The target is an adipose-secreted signaling protein from scallops (family Pectinidae), and the sequence shown may be only one domain of it. The binder is a nanobody. Everything reported here, structures and changes in binding alike, is computed, not measured.

Target sequence: MDPKENNGEHAHVHFEAEQVKAHDLEIQLKYVSEGRVEVHLGFLQMFHHYTVKFCIQDRLSEDIVADPSKNLYVHLKEYSPTEDGLGHNIEVEFHAIKEKLINETLTIKSSTDQTQTLDLLFMARVLGKGKGVPAIKNGIHCYKMDTEDDTDAHSDWQGF

Starting binder sequence: QVQLQESGGGLVQPGGSLRLSCTASESLSNLYVMGWYRQISGKERELVARISFVLGIIDYSDSVKGRFTITRDNTKNTVYLQMNSLKRGDTAVYYCNARKYYGASPKDIWGQGTQVTVSS

Modelled complex:
Amino acid sequence: MDPKENNGEHAHVHFEAEQVKAHDLEIQLKYVSEGRVEVHLGFLQMFHHYTVKFCIQDRLSEDIVADPSKNLYVHLKEYSPTEDGLGHNIEVEFHAIKEKLINETLTIKSSTDQTQTLDLLFMARVLGKGKGVPAIKNGIHCYKMDTEDDTDAHSDWQGF
Amino acid sequence: QVQLQESGGGLVQPGGSLRLSCTASESLSNLYVMGWYRQISGKERELVARISFVLGIIDYSDSVKGRFTITRDNTKNTVYLQMNSLKRGDTAVYYCNARKYYGASPKDIWGQGTQVTVSS
């Protein structure tokens, strides 16, 4: 059982706009180790599809490539070198298609030397229908919501 | 919001030295690139020196290379600019900058500026 069900008390410790600090409204990056950056997206809504924009520091070439993605959640959409030459502006599509804690890696590489790599670990908590409306971080924008037909009540079953 | 406090400016003769300090109001973790810019009267603000501890890169403008040294003290959340062999052309307001790499775009945070005057 993934989440503990504790319904009543959670409401008053939830994410009201007044309680969200300015720091919490920004996408947080954590440079964990050489070649790995955690991208903390916070809480997202299930059945929403987002663009996610952020800036990173890196030593990759100006032109980069992404490994072919086998996951369903995150895909590189656009990038550009930063003006100061110390990294890249990154835009990804993030698809919040399942209610869970998501940890998904997108690997990007220098186009000129594909042994120079950077793993972007996207971390998000996707909230199911009726579980509240999260404060969406700056740089994250919903561009599409699935309809009832797209989400069919049976699409949530897991092998029945 | 991070605040930057500069100190160490002043009047000095040509050939002299000054050390500028910039202290941040919070830890500047690996999310920041920090540096010094200057504005010479009648000119646009220009980079003097910057350091990225994430990348281990230090950049100097050509006009100060070999004369100025940027360093950082993580325990004091402070960045220093040691300015040696000062010239009259170094007279400017010096600004500390911290650039944060997260969110939708890079964000600059500026100090209030400190005057450096090189004159006999």

Where does the binder sit? It covers a patch of strands, with L29, Y31, F54, C55, I56, Q57 and N89 of the target, and the loops beside them, with E26, I27, D58, R59, T82, D84 and L86. The patch is mostly greasy or polar, with acidic spots at E26 and D84. In the starting model, the binder's R99 pairs with target D84 and its K107 with target E26, while V33, V54, L55 and Y101 cover the middle.

## Candidate 1: S105P and D108N

Is S105P with D108N predicted to bring about stronger binding than that of the starting design, the first running best? Both edits sit in CDR3. S105 only grazes target C55, and D108 has no steady contact with the target.

Result: Yes, stronger binding is predicted, by a clear margin, and both edits are carried forward. P105 merely brushes target N89, and N108 still touches nothing steadily. Elsewhere, Y101 gains an H-bond to target T82, and R99 now also lies against D84. The edited residues' own contacts don't explain the gain.

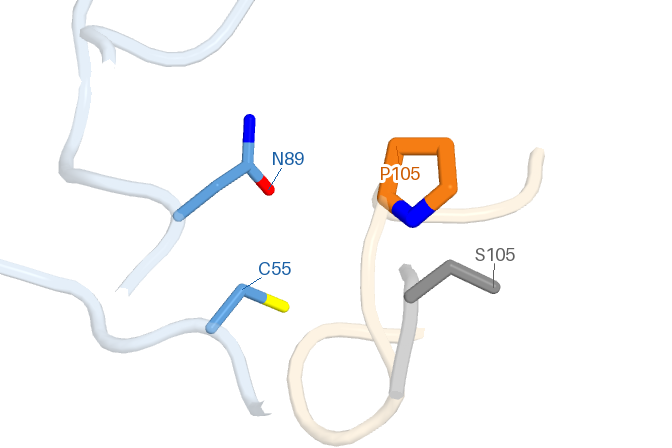
Close-up of S105P near target residues C55 and N89, with the old side chain in gray, the new one in orange and the target's residues in blue. Only one of the repeated predictions is pictured each time, with dashes for its possible hydrogen bonds; the text counts only contacts that most of the models share.

## Candidate 2: S52K and I57R

Is predicted binding gained or reduced with S52K and I57R? Both edits are in CDR2. S52 makes an H-bond to target Q57, and I57 rests against target R59.

Result: Reduced, and by a lot; the running best stays. The model finds no trustworthy placement for this binder, so there are no new contacts to read. A long, charged lysine may not suit the spot where a small serine meets Q57, but this pair alone can't say which edit does the harm.

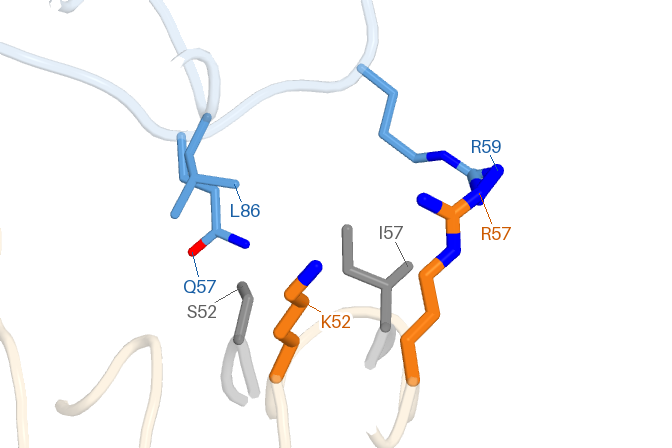
Close-up of S52K and I57R near target residues Q57, R59 and L86.

## Candidate 3: I57R and Y102V

Suppose I57R, seen in the last candidate, were present with Y102V instead. Would this binder become a poorer predicted binder of the target? I57 rests against target R59, and Y102, in CDR3, lies on target E26 and L29.

Result: No, a clearly better one is predicted, and both edits are carried forward. R57 now lies along target L86. V102 covers E26 and I27, and its backbone H-bonds with the backbone of C55. The smaller, greasy valine probably suits I27. As I57R does well here, S52K becomes the likelier culprit in the previous candidate.

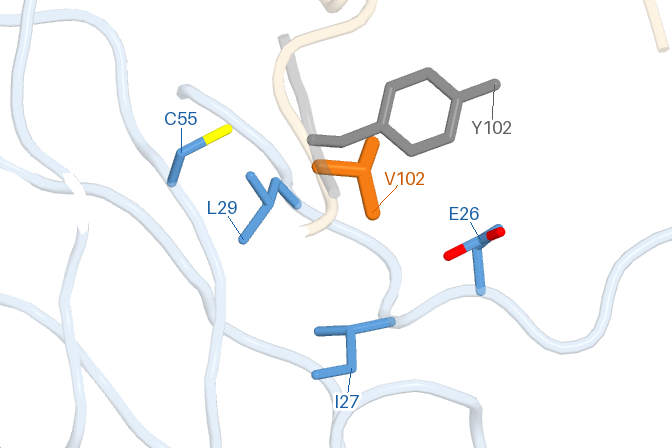
Close-up of Y102V near target residues E26, I27, L29 and C55.

## Candidate 4: V33M and A104S

We would like to know, if possible, whether the variant with V33M and A104S should be considered a predicted downgrade from the running best. V33, in CDR1, packs against target Q57 and L86. A104, in CDR3, sits on target F54 and N89.

Result: Yes, a large downgrade is predicted, and the running best stays. No reliable pose emerges, so the new contacts are unknown. Methionine is bulkier than valine, and serine is more polar than alanine; either change could be at fault.

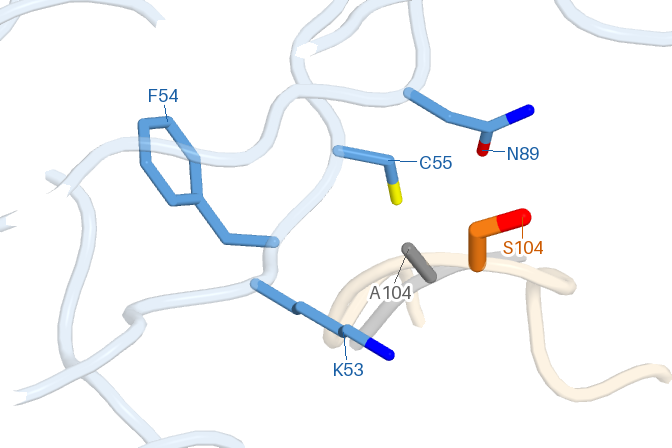
Close-up of A104S, laid onto the earlier design's pose, near target residues K53, F54, C55 and N89.

## Candidate 5: Y101R and V102N

Do Y101R and V102N bring about stronger predicted binding than that of the running best? Y101 lies against target C55, I56, Q57 and T82 and H-bonds to T82 and D84. V102 covers target E26 and I27 and shares a backbone H-bond with C55.

Result: No, predicted binding weakens greatly, and the running best stays. The model can't place the binder with confidence. The pair swaps an aromatic ring and a greasy side chain for a charged one and a polar one, which probably costs contact with the middle of the patch.

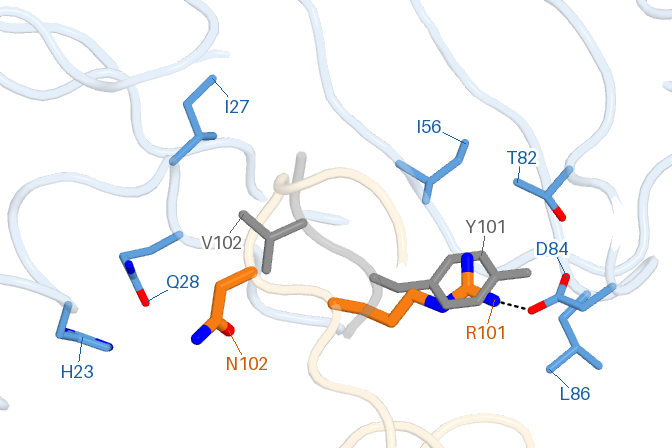
Close-up of Y101R and V102N near target residues H23, I27, Q28, I56, T82, D84 and L86.

## Candidate 6: R99H and P105S

Is predicted binding gained or reduced with R99H and P105S? R99 forms a salt bridge with target D84, and P105 just grazes target C55 and N89. P105S returns that position to its starting residue.

Result: Reduced, and severely; the running best stays. The whole pose shifts. S105 picks up an H-bond to target E26, but H99 holds nothing steadily. Losing the charge pairing with D84 is a likely part of the cost.

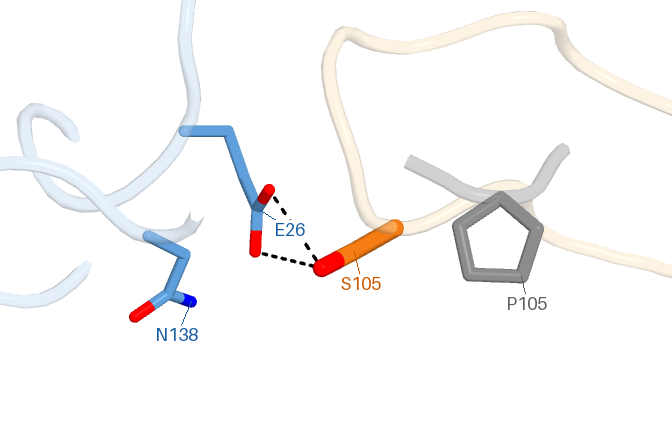
Close-up of P105S near target residues E26 and N138, with the old binder laid onto the new pose.

## Candidate 7: L31V and G56E

Suppose L31V and G56E were present. Would this binder become a poorer predicted binder of the target? L31, in CDR1, rests on target L29. G56, in CDR2, only skims target R59.

Result: No, a clearly better one is predicted, and both edits are carried forward. Yet V31 makes only light contact with target L29, Y31 and Q57, and E56 still just skims R59. R50 even loses its H-bond to the backbone of D84. The listed contacts don't account for the improvement.

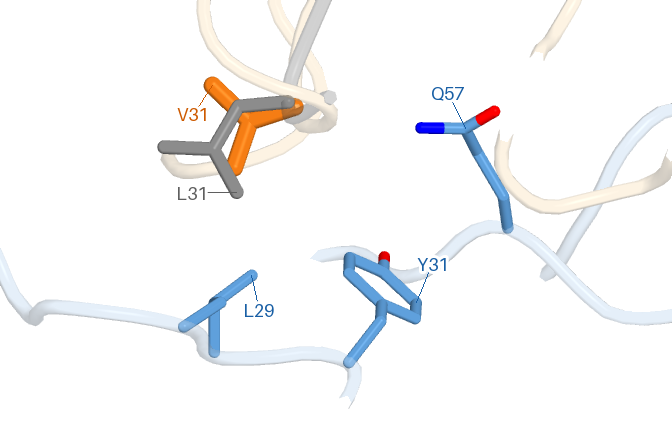
Close-up of L31V near target residues L29, Y31 and Q57, with the old binder laid onto the new pose.

## Candidate 8: V54S and P106I

We would like to know, if possible, whether the V54S and P106I variant should be considered a predicted downgrade from the running best. V54, in CDR2, packs on target Y31 and Q57. P106, in CDR3, packs on target C55 and T82.

Result: Yes, a large downgrade is predicted, and the running best stays. I106 keeps both of the proline's contacts. S54 still lies on Y31 and now H-bonds to Q57, but L55 loses L86 and A104 loses N89. Serine's smaller, more polar side chain may cover this area less well.

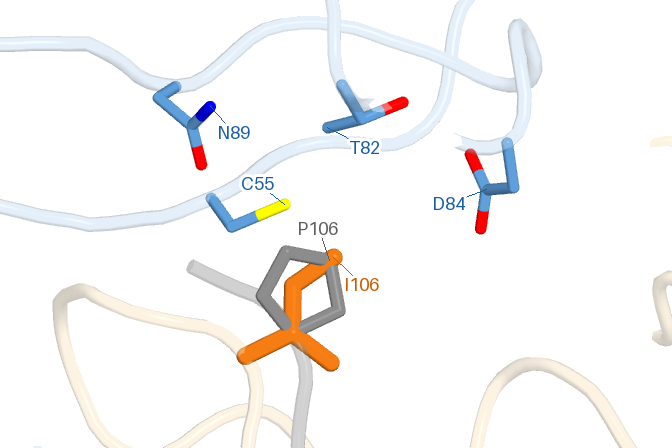
Close-up of P106I near target residues C55, T82, D84 and N89.

## Candidate 9: V33Y and G103R

Do V33Y and G103R bring about stronger predicted binding than that of the running best? V33 packs on target Q57 and L86, while G103 lightly touches target F54 and C55.

Result: No, predicted binding weakens, though less drastically than in the other setbacks so far, and the running best stays. Y33 keeps L86 but loses Q57. R103 reaches target E26 and N138, and L55 lets go of L86. The added bulk may disturb the neighboring greasy contacts.

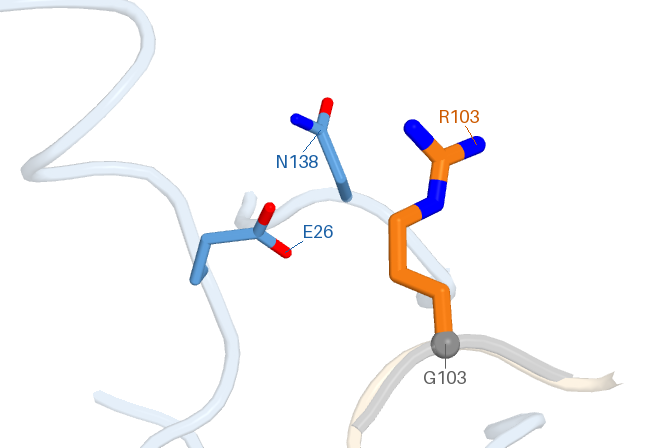
Close-up of G103R near target residues E26 and N138.

## Candidate 10: Y32F and A104G

Is predicted binding gained or reduced with Y32F and A104G? Y32, in CDR1, barely meets target Q57, and A104 sits firmly on target F54 and N89.

Result: Reduced, by a large margin; the running best stays. F32 now lies on target Y31, but G104 only brushes K53, F54 and C55. N30 also loses its backbone H-bond to Q57. Glycine has no side chain to fill alanine's place, which may matter here.

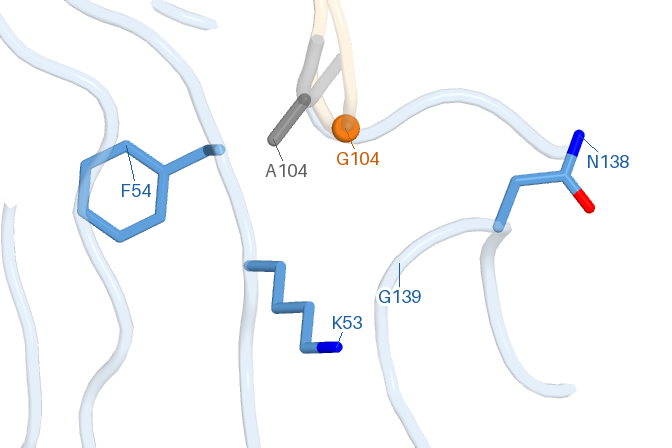
Close-up of A104G near target residues K53, F54, N138 and G139, with the old binder laid onto the new pose.

## Candidate 11: S52T and P106D

Suppose S52T and P106D were present. Would this binder become a poorer predicted binder of the target? S52 H-bonds to target Q57, and P106 packs on target C55 and T82.

Result: Yes, a far poorer one is predicted, and the running best stays. No dependable pose comes out. A charged aspartate is probably a poor stand-in for proline against C55, though S52T may contribute too.

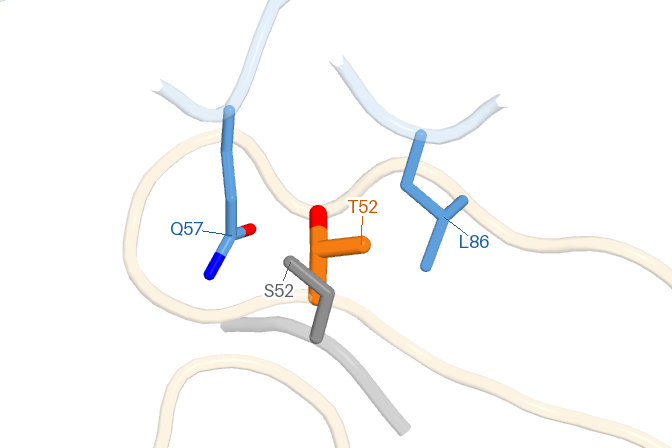
Close-up of S52T near target residues Q57 and L86.

## Candidate 12: L55D and A104L

We would like to know, if possible, whether the L55D and A104L variant should be considered a predicted downgrade from the running best. L55, in CDR2, packs on target Q57, D58 and L86, with a backbone H-bond to R59. A104 packs on target F54 and N89.

Result: Yes, a large downgrade is predicted, and the running best stays. D55 forms a salt bridge with target R59, and L104 touches more residues than alanine did, adding K53 and C55. The new salt bridge probably doesn't repay the greasy contact lost at L86.

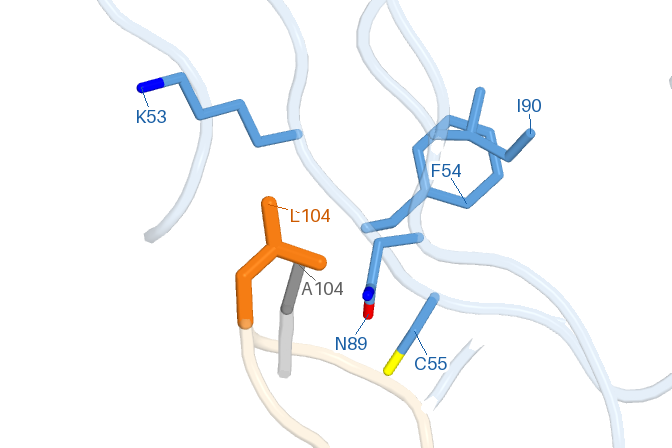
Close-up of A104L near target residues K53, F54, C55, N89 and I90.

## Candidate 13: R99D and V102F

Do R99D and V102F bring about stronger predicted binding than that of the running best? R99 holds its salt bridge with target D84. V102 rests on target I27 and shares a backbone H-bond with C55.

Result: No, predicted binding weakens greatly, and the running best stays. The model offers no pose worth trusting. R99D sets a negative charge where the partner, D84, is also negative, so repulsion is a likely factor; the share due to V102F is unknown.

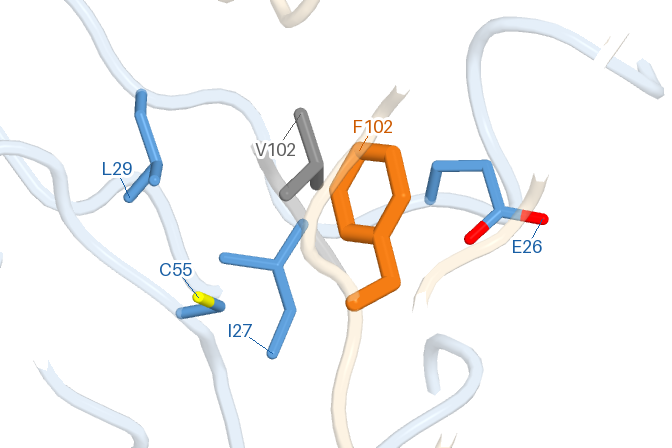
Close-up of V102F near target residues E26, I27, L29 and C55.

## Candidate 14: S52N and V54L

Is predicted binding gained or reduced with S52N and V54L? S52 H-bonds to target Q57, and V54 packs on target Y31 and Q57.

Result: Reduced, and heavily; the running best stays. Both new residues keep the old contacts, yet N30, V33 and L55 all lose theirs with Q57. Both replacements are larger, which may crowd the area around Q57.

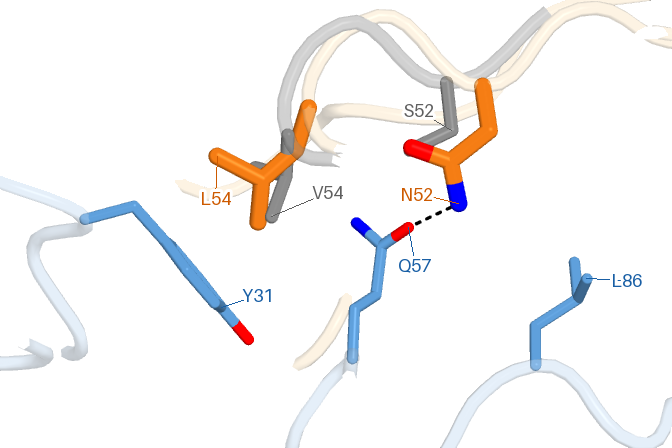
Close-up of V54L and S52N near target residues Y31, Q57 and L86.

## Candidate 15: V33T and L55T

Suppose V33T and L55T were present. Would this binder become a poorer predicted binder of the target? V33 packs on target Q57 and L86; L55 packs on target Q57, D58 and L86 and has a backbone H-bond to R59.

Result: Yes, a far poorer one is predicted, and the running best stays. T33 H-bonds to Q57 and still meets L86, while T55 keeps D58 and R59 but loses Q57 and L86. Threonine is less greasy than valine or leucine, a likely handicap beside L86.

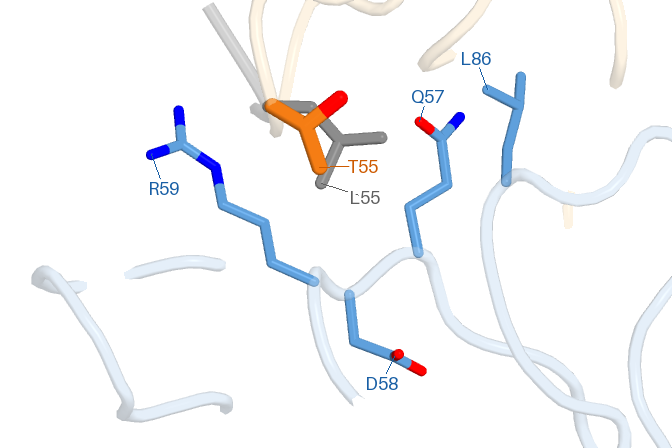
Close-up of L55T near target residues Q57, D58, R59 and L86.

## Which design ends up on top?

The best design is the one reached with L31V and G56E. It also carries S105P, D108N, I57R and Y102V, and is predicted to bind far better than the start.

Final binder sequence: QVQLQESGGGLVQPGGSLRLSCTASESLSNVYVMGWYRQISGKERELVARISFVLERIDYSDSVKGRFTITRDNTKNTVYLQMNSLKRGDTAVYYCNARKYVGAPPKNIWGQGTQVTVSS

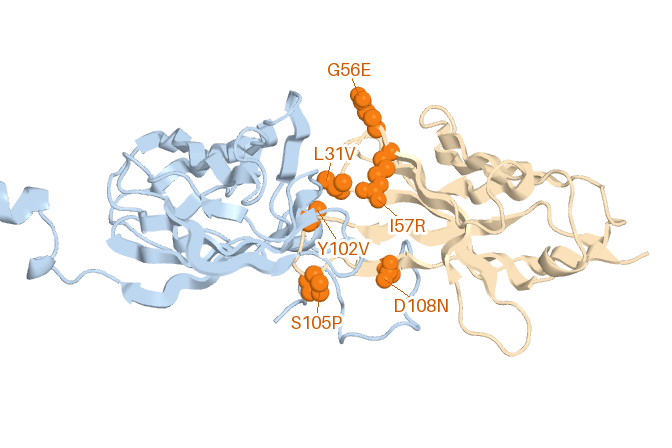
The whole final complex, with the target in pale blue, the binder in pale orange and the side chains that differ from the start as orange spheres.

## What does this target want from a binder?

The predictions favor a compact, greasy center. V33, V54 and L55 cover target Y31, Q57 and L86, and every replacement tried there, whether polar, charged or bulkier, is predicted to weaken binding. S52 seems best left as a small serine facing Q57, since lysine, threonine and asparagine all come out far worse. Each of these edits came with a partner, so the blame stays shared.

In CDR3, the predictions favor a positive charge at R99 to pair with target D84, and an aromatic residue at Y101 against C55 and Q57. Valine at 102 suits I27 better than the original tyrosine seems to, while asparagine and phenylalanine appear in losing pairs. At 104, alanine outlasts glycine, serine and leucine, which hints at a narrow tolerance for size and polarity. P106 is best kept, and an arginine at G103 is best avoided, again with some doubt.

What about the edges? Arginine at 57, lying along L86, appears in a winning pair, as do V31, E56, P105 and N108, though none of these is tested alone. The broader caution is that a new H-bond or salt bridge is no guarantee of a better prediction: several losing candidates gain one while greasy contacts around Q57 and L86 slip away.